A tyrosine on a beta strand is the landmark of this site, offering a binder both an aromatic ring to lean against and backbone groups to pair with. It belongs to a thioredoxin reductase (NADPH) from Bacillaceae, possibly one domain of it, and the binder is a nanobody. Every structure and effect described here comes from computer prediction, and none has been checked by experiment.

Target: MIENIVTVYISDNCAYCDKLIKTLNNWGIVFEQRNVSLNRDYMKELQEVGIYGTPVTYIRSTGQYILGLQINVMKKALAIE

Starting nanobody: DVQLQESGGGSVQAGGSLTLSCTASGLNVRFYNMGWYRQAPGKERELIATIFVGGRTDYKDSVQGRFIITRDNTGDNTKSTVTLQMNRLKPEDTAVYYCNTRHIFTGEETWGQGTRVTVSS

The predicted pose of the binder on its target:
């Protein structure tokens, strides 16, 4: 059982995805990347909850999806100041 | 506003079973995960079971295989009833059990009032 996984859904040629990854790295957050350009099943996972774009941050322990680069929402969800 | 009604607590001897129920209303069920937490005296509240939108479930290791979470939503998606079947109960399962909802996008939570479960040896 893999606990406390943060998953980031990204696509190729996505500047906001690059910013999200840099932000999470700067915060010291460990995360898994899922590139929807490389595997359509990743986009299907997002579409099941009504999301049709990237980047998306998914927090497995809470089941929360954060669309785009919502810095304040991400800080609250990840308990960062 | 999300409202939760809990039921099913009580006292039981070790090895027994109990079923907890929680009905959530005032929500669109498609956007809320639901779960059960518990808090034993002197301990922090701990998450023990979650049922996510889409039907995936997660369990804390200490209850895996003994507790079963299920969810039944009304066809108009305005109410969700979550059940926790608790089998082979142990004295260490003694706690106040809380139903919880969490919005899948905002993380907003609603908590039940809690129902006491006492397991005697």
């Amino acid at each position: 059982m893999i606990e406390n996984i943060v998953t980031v859904y990204i696509s190729d040629n996505c500047a906001y995805c690059d910013k999200l990854i840099k932000t999470l790295n700067n915060w010291g957050i460990v995360f898994e990347q899922r590139n929807v350009s490389l595997n359509r099943d990743y986009m299907k996972e997002l579409q099941e909850v009504g999301i049709y774009g990237t980047p998306v941050t998914y927090i497995r322990s809470t089941g929360q999806y954060i669309l785009g680069l919502q810095i304040n929402v991400m800080k609250k969800a990840l308990a960062i100041e | 506003d999300v409202q939760l009604q809990e039921s099913g607590g009580g006292s039981v001897q070790a090895g027994g079973s109990l079923t907890l129920s929680c009905t959530a209303s005032g929500l669109n069920v498609r956007f809320y995960n639901m779960g059960w937490y518990r808090q034993a005296p002197g301990k922090e509240r701990e998450l023990i079971a979650t049922i996510f939108v889409g039907g995936r479930t997660d369990y804390k290791d200490s209850v895996q295989g003994r507790f079963i979470i299920t969810r039944d939503n009304t066809g108009d998606n305005t109410k969700s009833t979550v059940t926790l079947q608790m089998n082979r109960l142990k004295p260490e399962d003694t706690a106040v059990y809380y139903c919880n909802t969490r919005h899948i996008f905002t993380g907003e939570e609603t908590w039940g009032q809690g129902t006491r479960v006492t397991v005697s040896s």

Numbering runs sequentially along each chain, without an antibody scheme. The nanobody's CDR3 starts with I104 and F105 around that tyrosine, the target's Y65. N33 in CDR1, F52 in CDR2 and R102 in CDR3 meet the target's T62–G63 stretch, while R56 in CDR2 reaches the target's Y58 and R60. Each round mutates the best design so far, the incumbent.

Round 1, D58->L/G107->S, is predicted to weaken binding sharply. The binder's D58 in CDR2 only grazes the target's R60, as G107 in CDR3 does the target's Q64, yet the variant has no reliable placement. Losing a negative charge near R60 may matter.

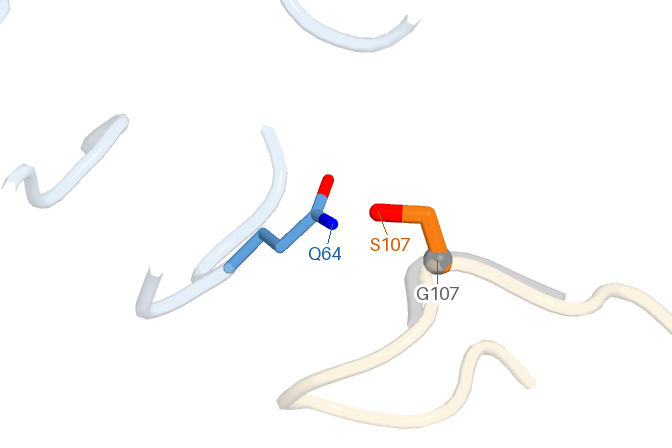
G107->S near target Q64, overlaid on the earlier pose, with the old side chain gray, the new one orange and target residues blue. The close-ups each come from a single predicted structure, whose polar contacts are dashed; only those that persist from model to model count as bonds in the text.

Round 2 tries T106->D/G107->N and underperforms badly in silico. Both CDR3 positions lie at the fringe of the target's Q64, and such light contacts do not explain why a dependable pose disappears.

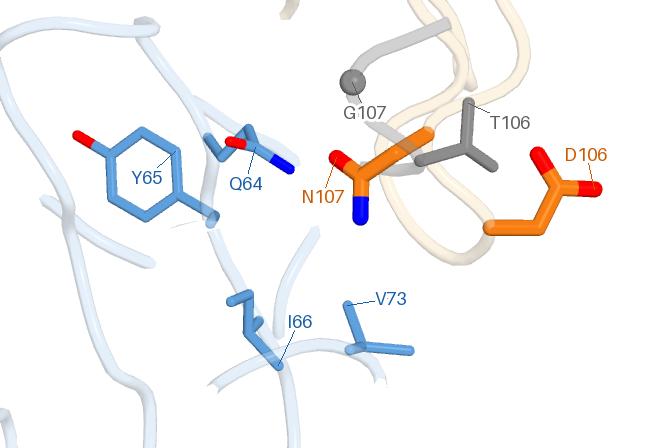
T106->D/G107->N with target Q64, Y65, I66 and V73.

In round 3, F52->L/R56->W is computed to be highly unfavorable, leaving the docking uncertain. The binder's F52 rests against target T62 and G63, and its R56 hydrogen bonds to target Y58 while lying along R60 despite their like charges. Leucine lacks the flat ring, and tryptophan lacks arginine's flexible polar reach.

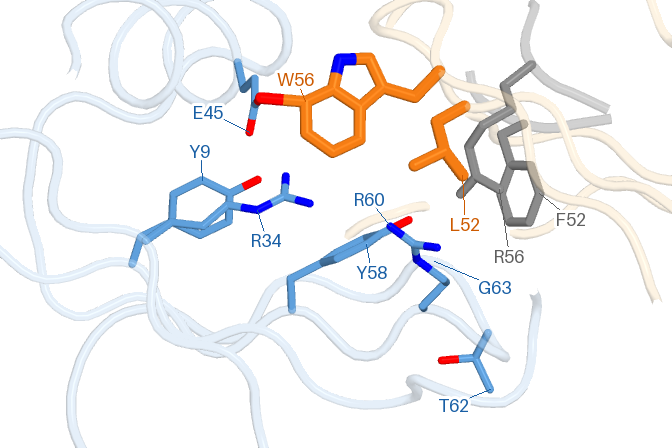
F52->L/R56->W with target Y58, R60, T62 and G63.

Round 4 brings N33->S/F52->T, which is predicted to bind much worse, with no settled pose. The binder's N33 hydrogen bonds to the backbone of target T62 and G63, the residues F52 covers. Shortening both side chains probably leaves that stretch unsupported.

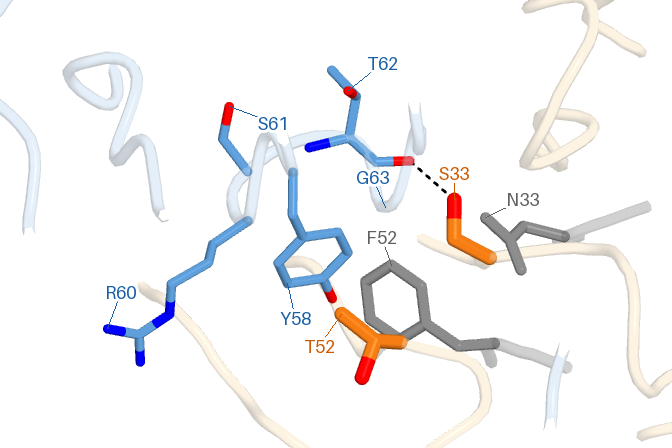
N33->S/F52->T with target S61, T62 and G63.

N33->Q/F105->D, in round 5, is predicted to weaken binding greatly, and no convincing complex forms. The binder's F105 nestles among target I51, Y65 and L67, a hydrophobic setting where aspartate should be costly. Glutamine keeps N33's amide but may overshoot its backbone partners.

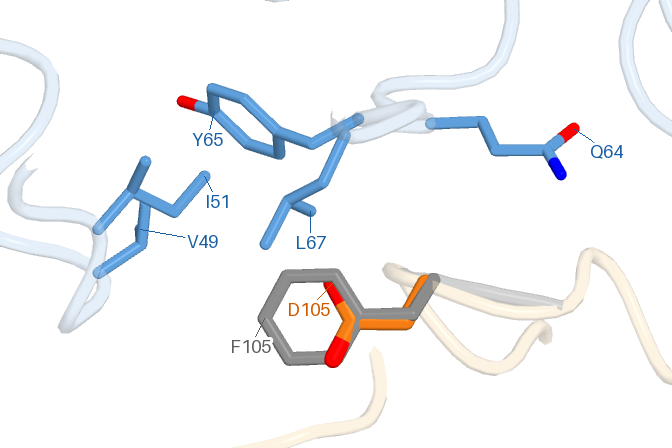
F105->D near target I51, Y65 and L67, overlaid on the earlier pose.

Round 6, F31->Y/T57->I, outperforms the incumbent in silico and replaces it. The new Y31 in CDR1 brushes target V49, where phenylalanine had no consistent contact, and position 57 in CDR2 has no steady partner before or after. The contacts offer little explanation for the gain.

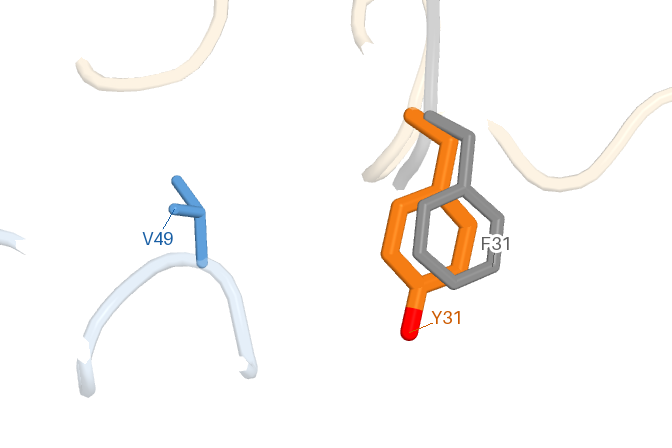
F31->Y with target V49.

Round 7 pairs F52->N/G107->S and is computed to be very unfavorable. In the incumbent, F52 covers target S61, T62 and G63, while G107 still skims Q64. The variant cannot be placed reliably, perhaps because a small amide cannot stand in for the ring.

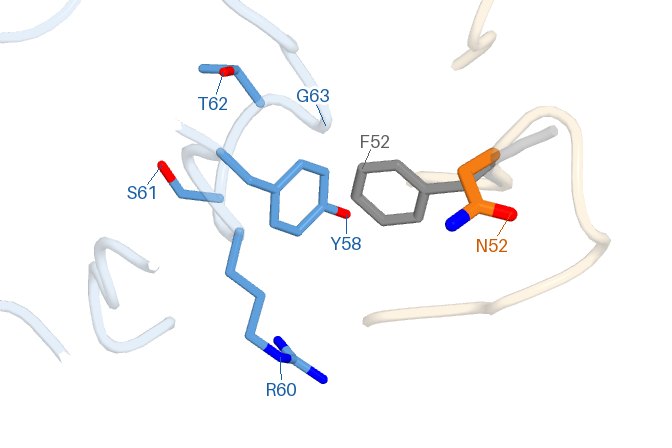
F52->N near target S61, T62 and G63, overlaid on the earlier pose.

With F52->S/F105->M, round 8 underperforms by a wide margin in silico and yields no trustworthy pose. The binder gives up both the ring over target S61–G63 and the one against I51, Y65 and L67. Methionine is still hydrophobic, but its effect cannot be separated from serine's.

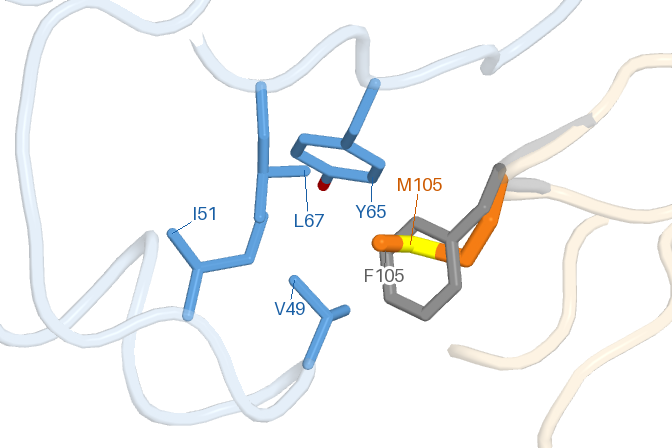
F105->M near target I51, Y65 and L67, overlaid on the earlier pose.

Round 9, V29->P/G107->S, is predicted to strengthen binding and becomes the incumbent. The binder's S107 now sits against target Q64, which glycine hardly reached. P29 has no steady contact, but neighboring R30 gains a hydrogen bond to the backbone of target Q47, so proline may be shaping CDR1. Meanwhile, F52 loses touch with target T62. Serine's presence here suggests that its partner mutations caused the losses in rounds 1 and 7, though the backgrounds differ.

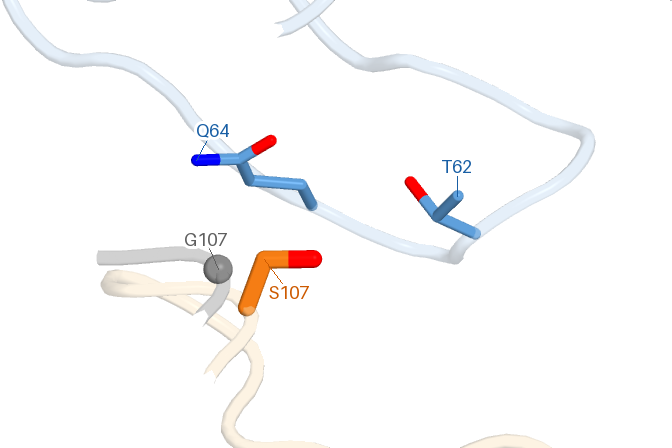
G107->S with target T62 and Q64.

In round 10, R30->T/N33->S is predicted to bind far worse, without a stable placement. The incumbent's R30 hydrogen bonds to the backbone of target Q47 and E48, and its N33 to that of T62. Both replacements are polar, but they may be too short to bridge those gaps.

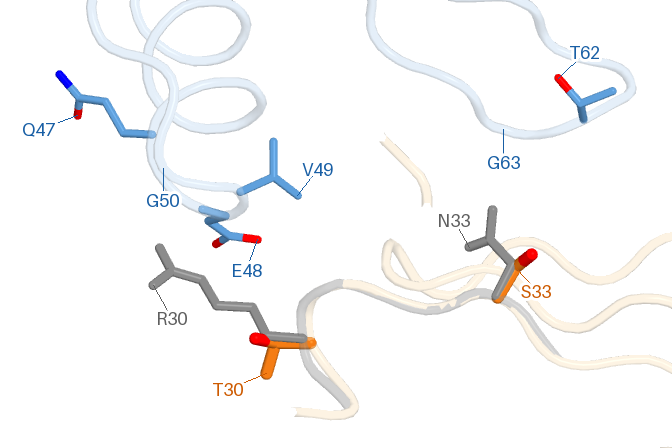
R30->T/N33->S near target Q47, E48 and T62, overlaid on the earlier pose.

Round 11 tests N33->H/F52->L, computed to be strongly unfavorable. The binder's hydrogen bond to target T62 and its ring contact with G63 give way to an uncertain pose. Histidine can hydrogen bond and leucine is hydrophobic, so shape may matter here as much as chemical class.

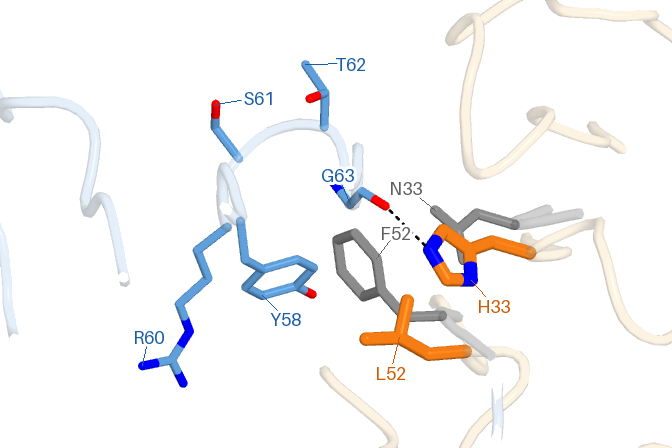
N33->H/F52->L with target S61, T62 and G63.

For round 12, R56->Q/I104->S is predicted to weaken binding severely, and the docking is unresolved. The incumbent's R56 hydrogen bonds to target Y58 and the R60 backbone, which glutamine may not span. Its I104 pairs backbone to backbone with target Y65 and presses against V49 and Y65. Serine could in principle keep the pairing, but would supply little hydrophobic surface.

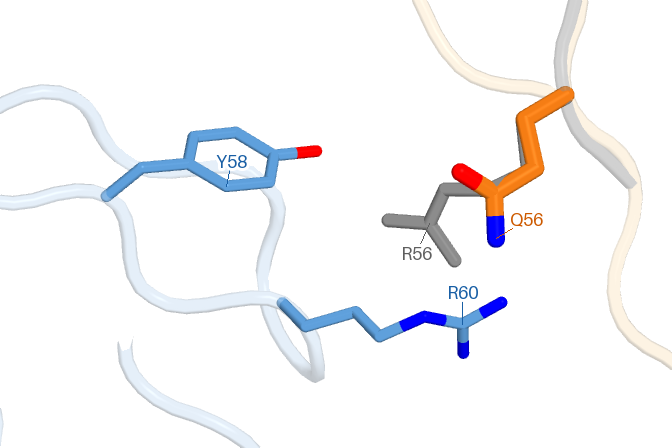
R56->Q near target Y58 and R60, overlaid on the earlier pose.

Round 13, D58->L/S107->W, underperforms heavily in silico, with no credible pose. The incumbent's D58 now forms a salt bridge with target R60, which leucine cannot make. Tryptophan may also crowd the spot where serine meets target Q64.

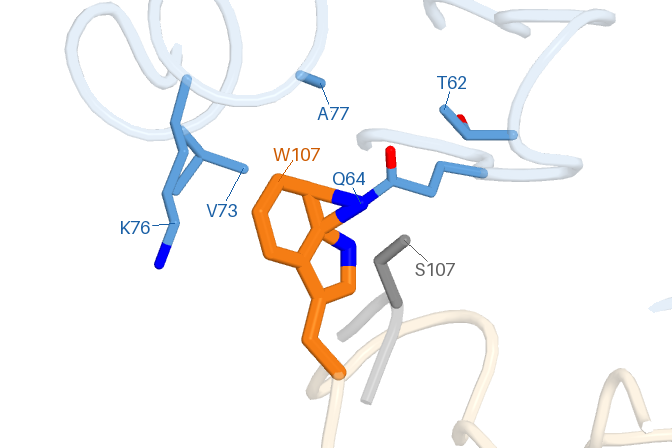
S107->W with target T62, Q64, K76 and A77.

Y31->F/G54->L, in round 14, is predicted to bind better and takes over as incumbent. Position 31 returns to its starting residue and still just brushes target V49. L54 in CDR2 lies against target E48 and V49, where glycine had no steady contact. That added nonpolar surface is the likelier source of the gain, though leucine is not tested alone.

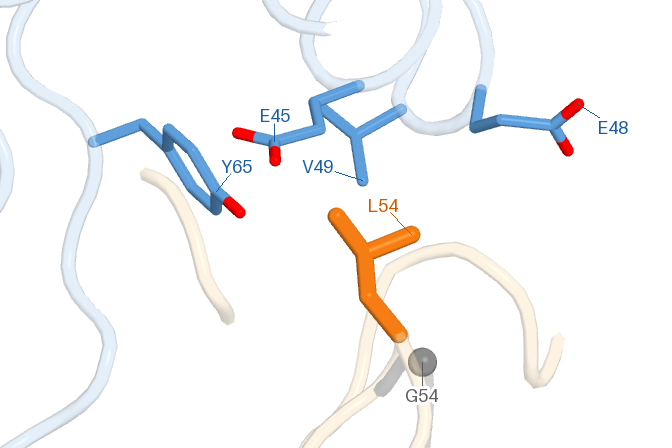
G54->L with target E45, E48, V49 and Y65.

Round 15 makes D58->G/F105->Y and is computed to be deeply unfavorable, leaving no reliable complex. Glycine removes the binder's salt bridge with target R60, and tyrosine brings a hydroxyl toward the greasy patch of I51, Y65 and L67. Either could be responsible.

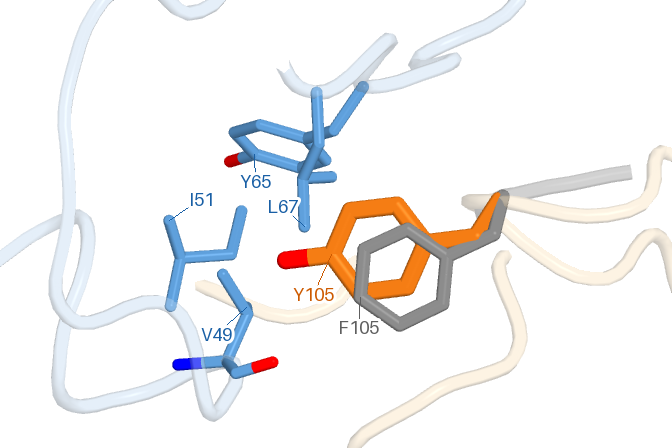
F105->Y near target I51, Y65 and L67, overlaid on the earlier pose.

In round 16, R30->E/N33->L is predicted to weaken binding drastically, and the pose is undetermined. The original side chains hydrogen bond to the target backbone at Q47 and E48 and at T62 and G63. Glutamate puts negative charge near the target's acidic E48, and leucine's side chain cannot hydrogen bond.

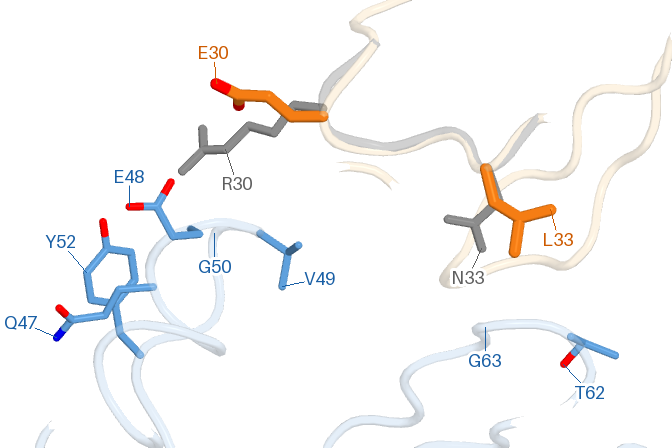
R30->E/N33->L near target Q47, E48, T62 and G63, overlaid on the earlier pose.

Round 17, R56->W/R102->T, greatly underperforms in silico, although it keeps a pose. The binder's W56 only skims target R60, losing the hydrogen bonds to Y58 and the R60 backbone, and T102 no longer holds against target T62. S107 trades its packing against target Q64 for a hydrogen bond. Whatever is gained by removing like charge near R60 seems outweighed by the lost contacts.

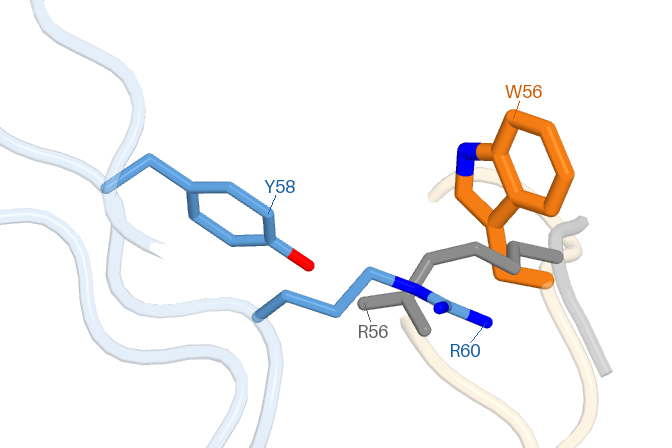
R56->W with target Y58 and R60.

With R30->G/R102->L, round 18 is predicted to bind much worse and has no dependable placement. Glycine cannot reproduce R30's hydrogen bonds to the target's Q47 and E48 backbone, and leucine may lack R102's reach to target T62.

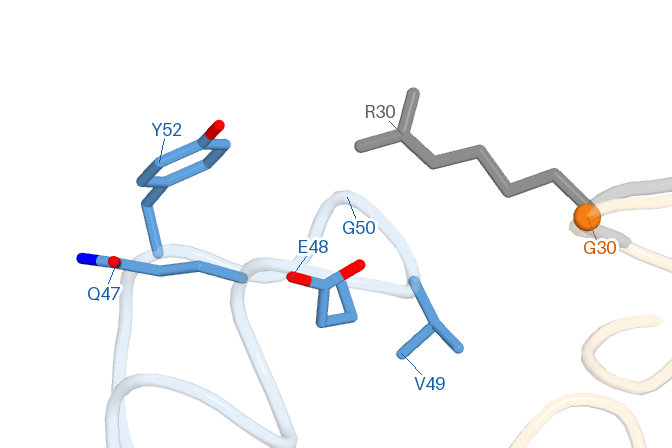
R30->G near target Q47 and E48, overlaid on the earlier pose.

Round 19, R30->Q/F31->L, is computed to be markedly unfavorable, and the pose is again in doubt. Since the binder's F31 only grazes target V49, suspicion falls on glutamine, which is shorter than arginine and uncharged. The ring could still be supporting CDR1 itself.

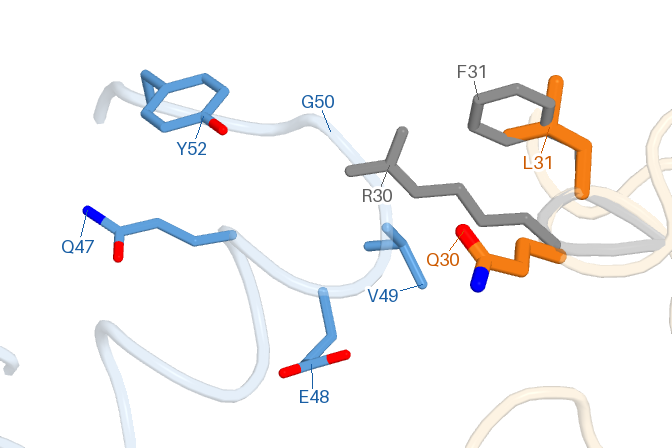
R30->Q/F31->L near target Q47, E48 and V49, overlaid on the earlier pose.

The best design is the round 14 incumbent, carrying V29->P/G54->L/T57->I/G107->S relative to the start. Its modelled interface is confident, and it is predicted to bind far better than the starting nanobody.

Final nanobody: DVQLQESGGGSVQAGGSLTLSCTASGLNPRFYNMGWYRQAPGKERELIATIFVLGRIDYKDSVQGRFIITRDNTGDNTKSTVTLQMNRLKPEDTAVYYCNTRHIFTSEETWGQGTRVTVSS

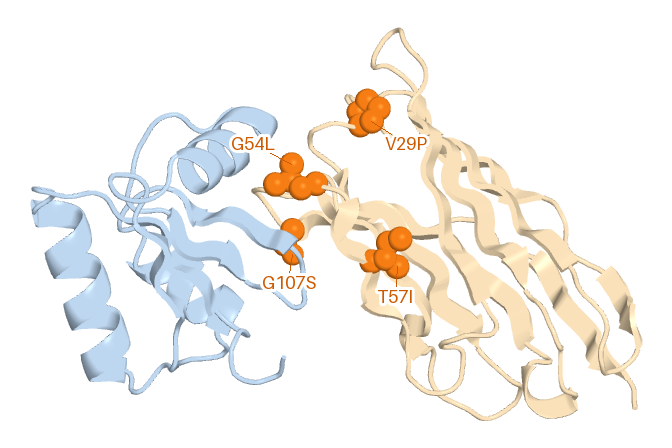
The whole final complex, with the target pale blue, the binder pale orange and side chains that differ from the start as orange spheres.

Because every round changes a pair of residues, preferences at individual positions remain inferences. The predictions favor a hydrophobic CDR3, with I104 pairing with the target's Y65 backbone and F105 against target I51, Y65 and L67. For the target's T62–G63 stretch, they favor an amide at binder position 33, a flat ring at 52 and a long arginine at 102. Binder R30 and R56 supply far-reaching hydrogen bond donors, to the target's Q47–E48 backbone and to Y58 and the R60 backbone respectively, while D58 offsets the charge of target R60.

The predicted gains come at the rim, with leucine at binder position 54 against target E48 and V49, a small serine at 107 beside target Q64, and the noncontacting P29 and I57. The predictions argue against shortening the arginines, removing the acid at 58, making 104 or 105 polar, or replacing N33 or F52, even with similar residues.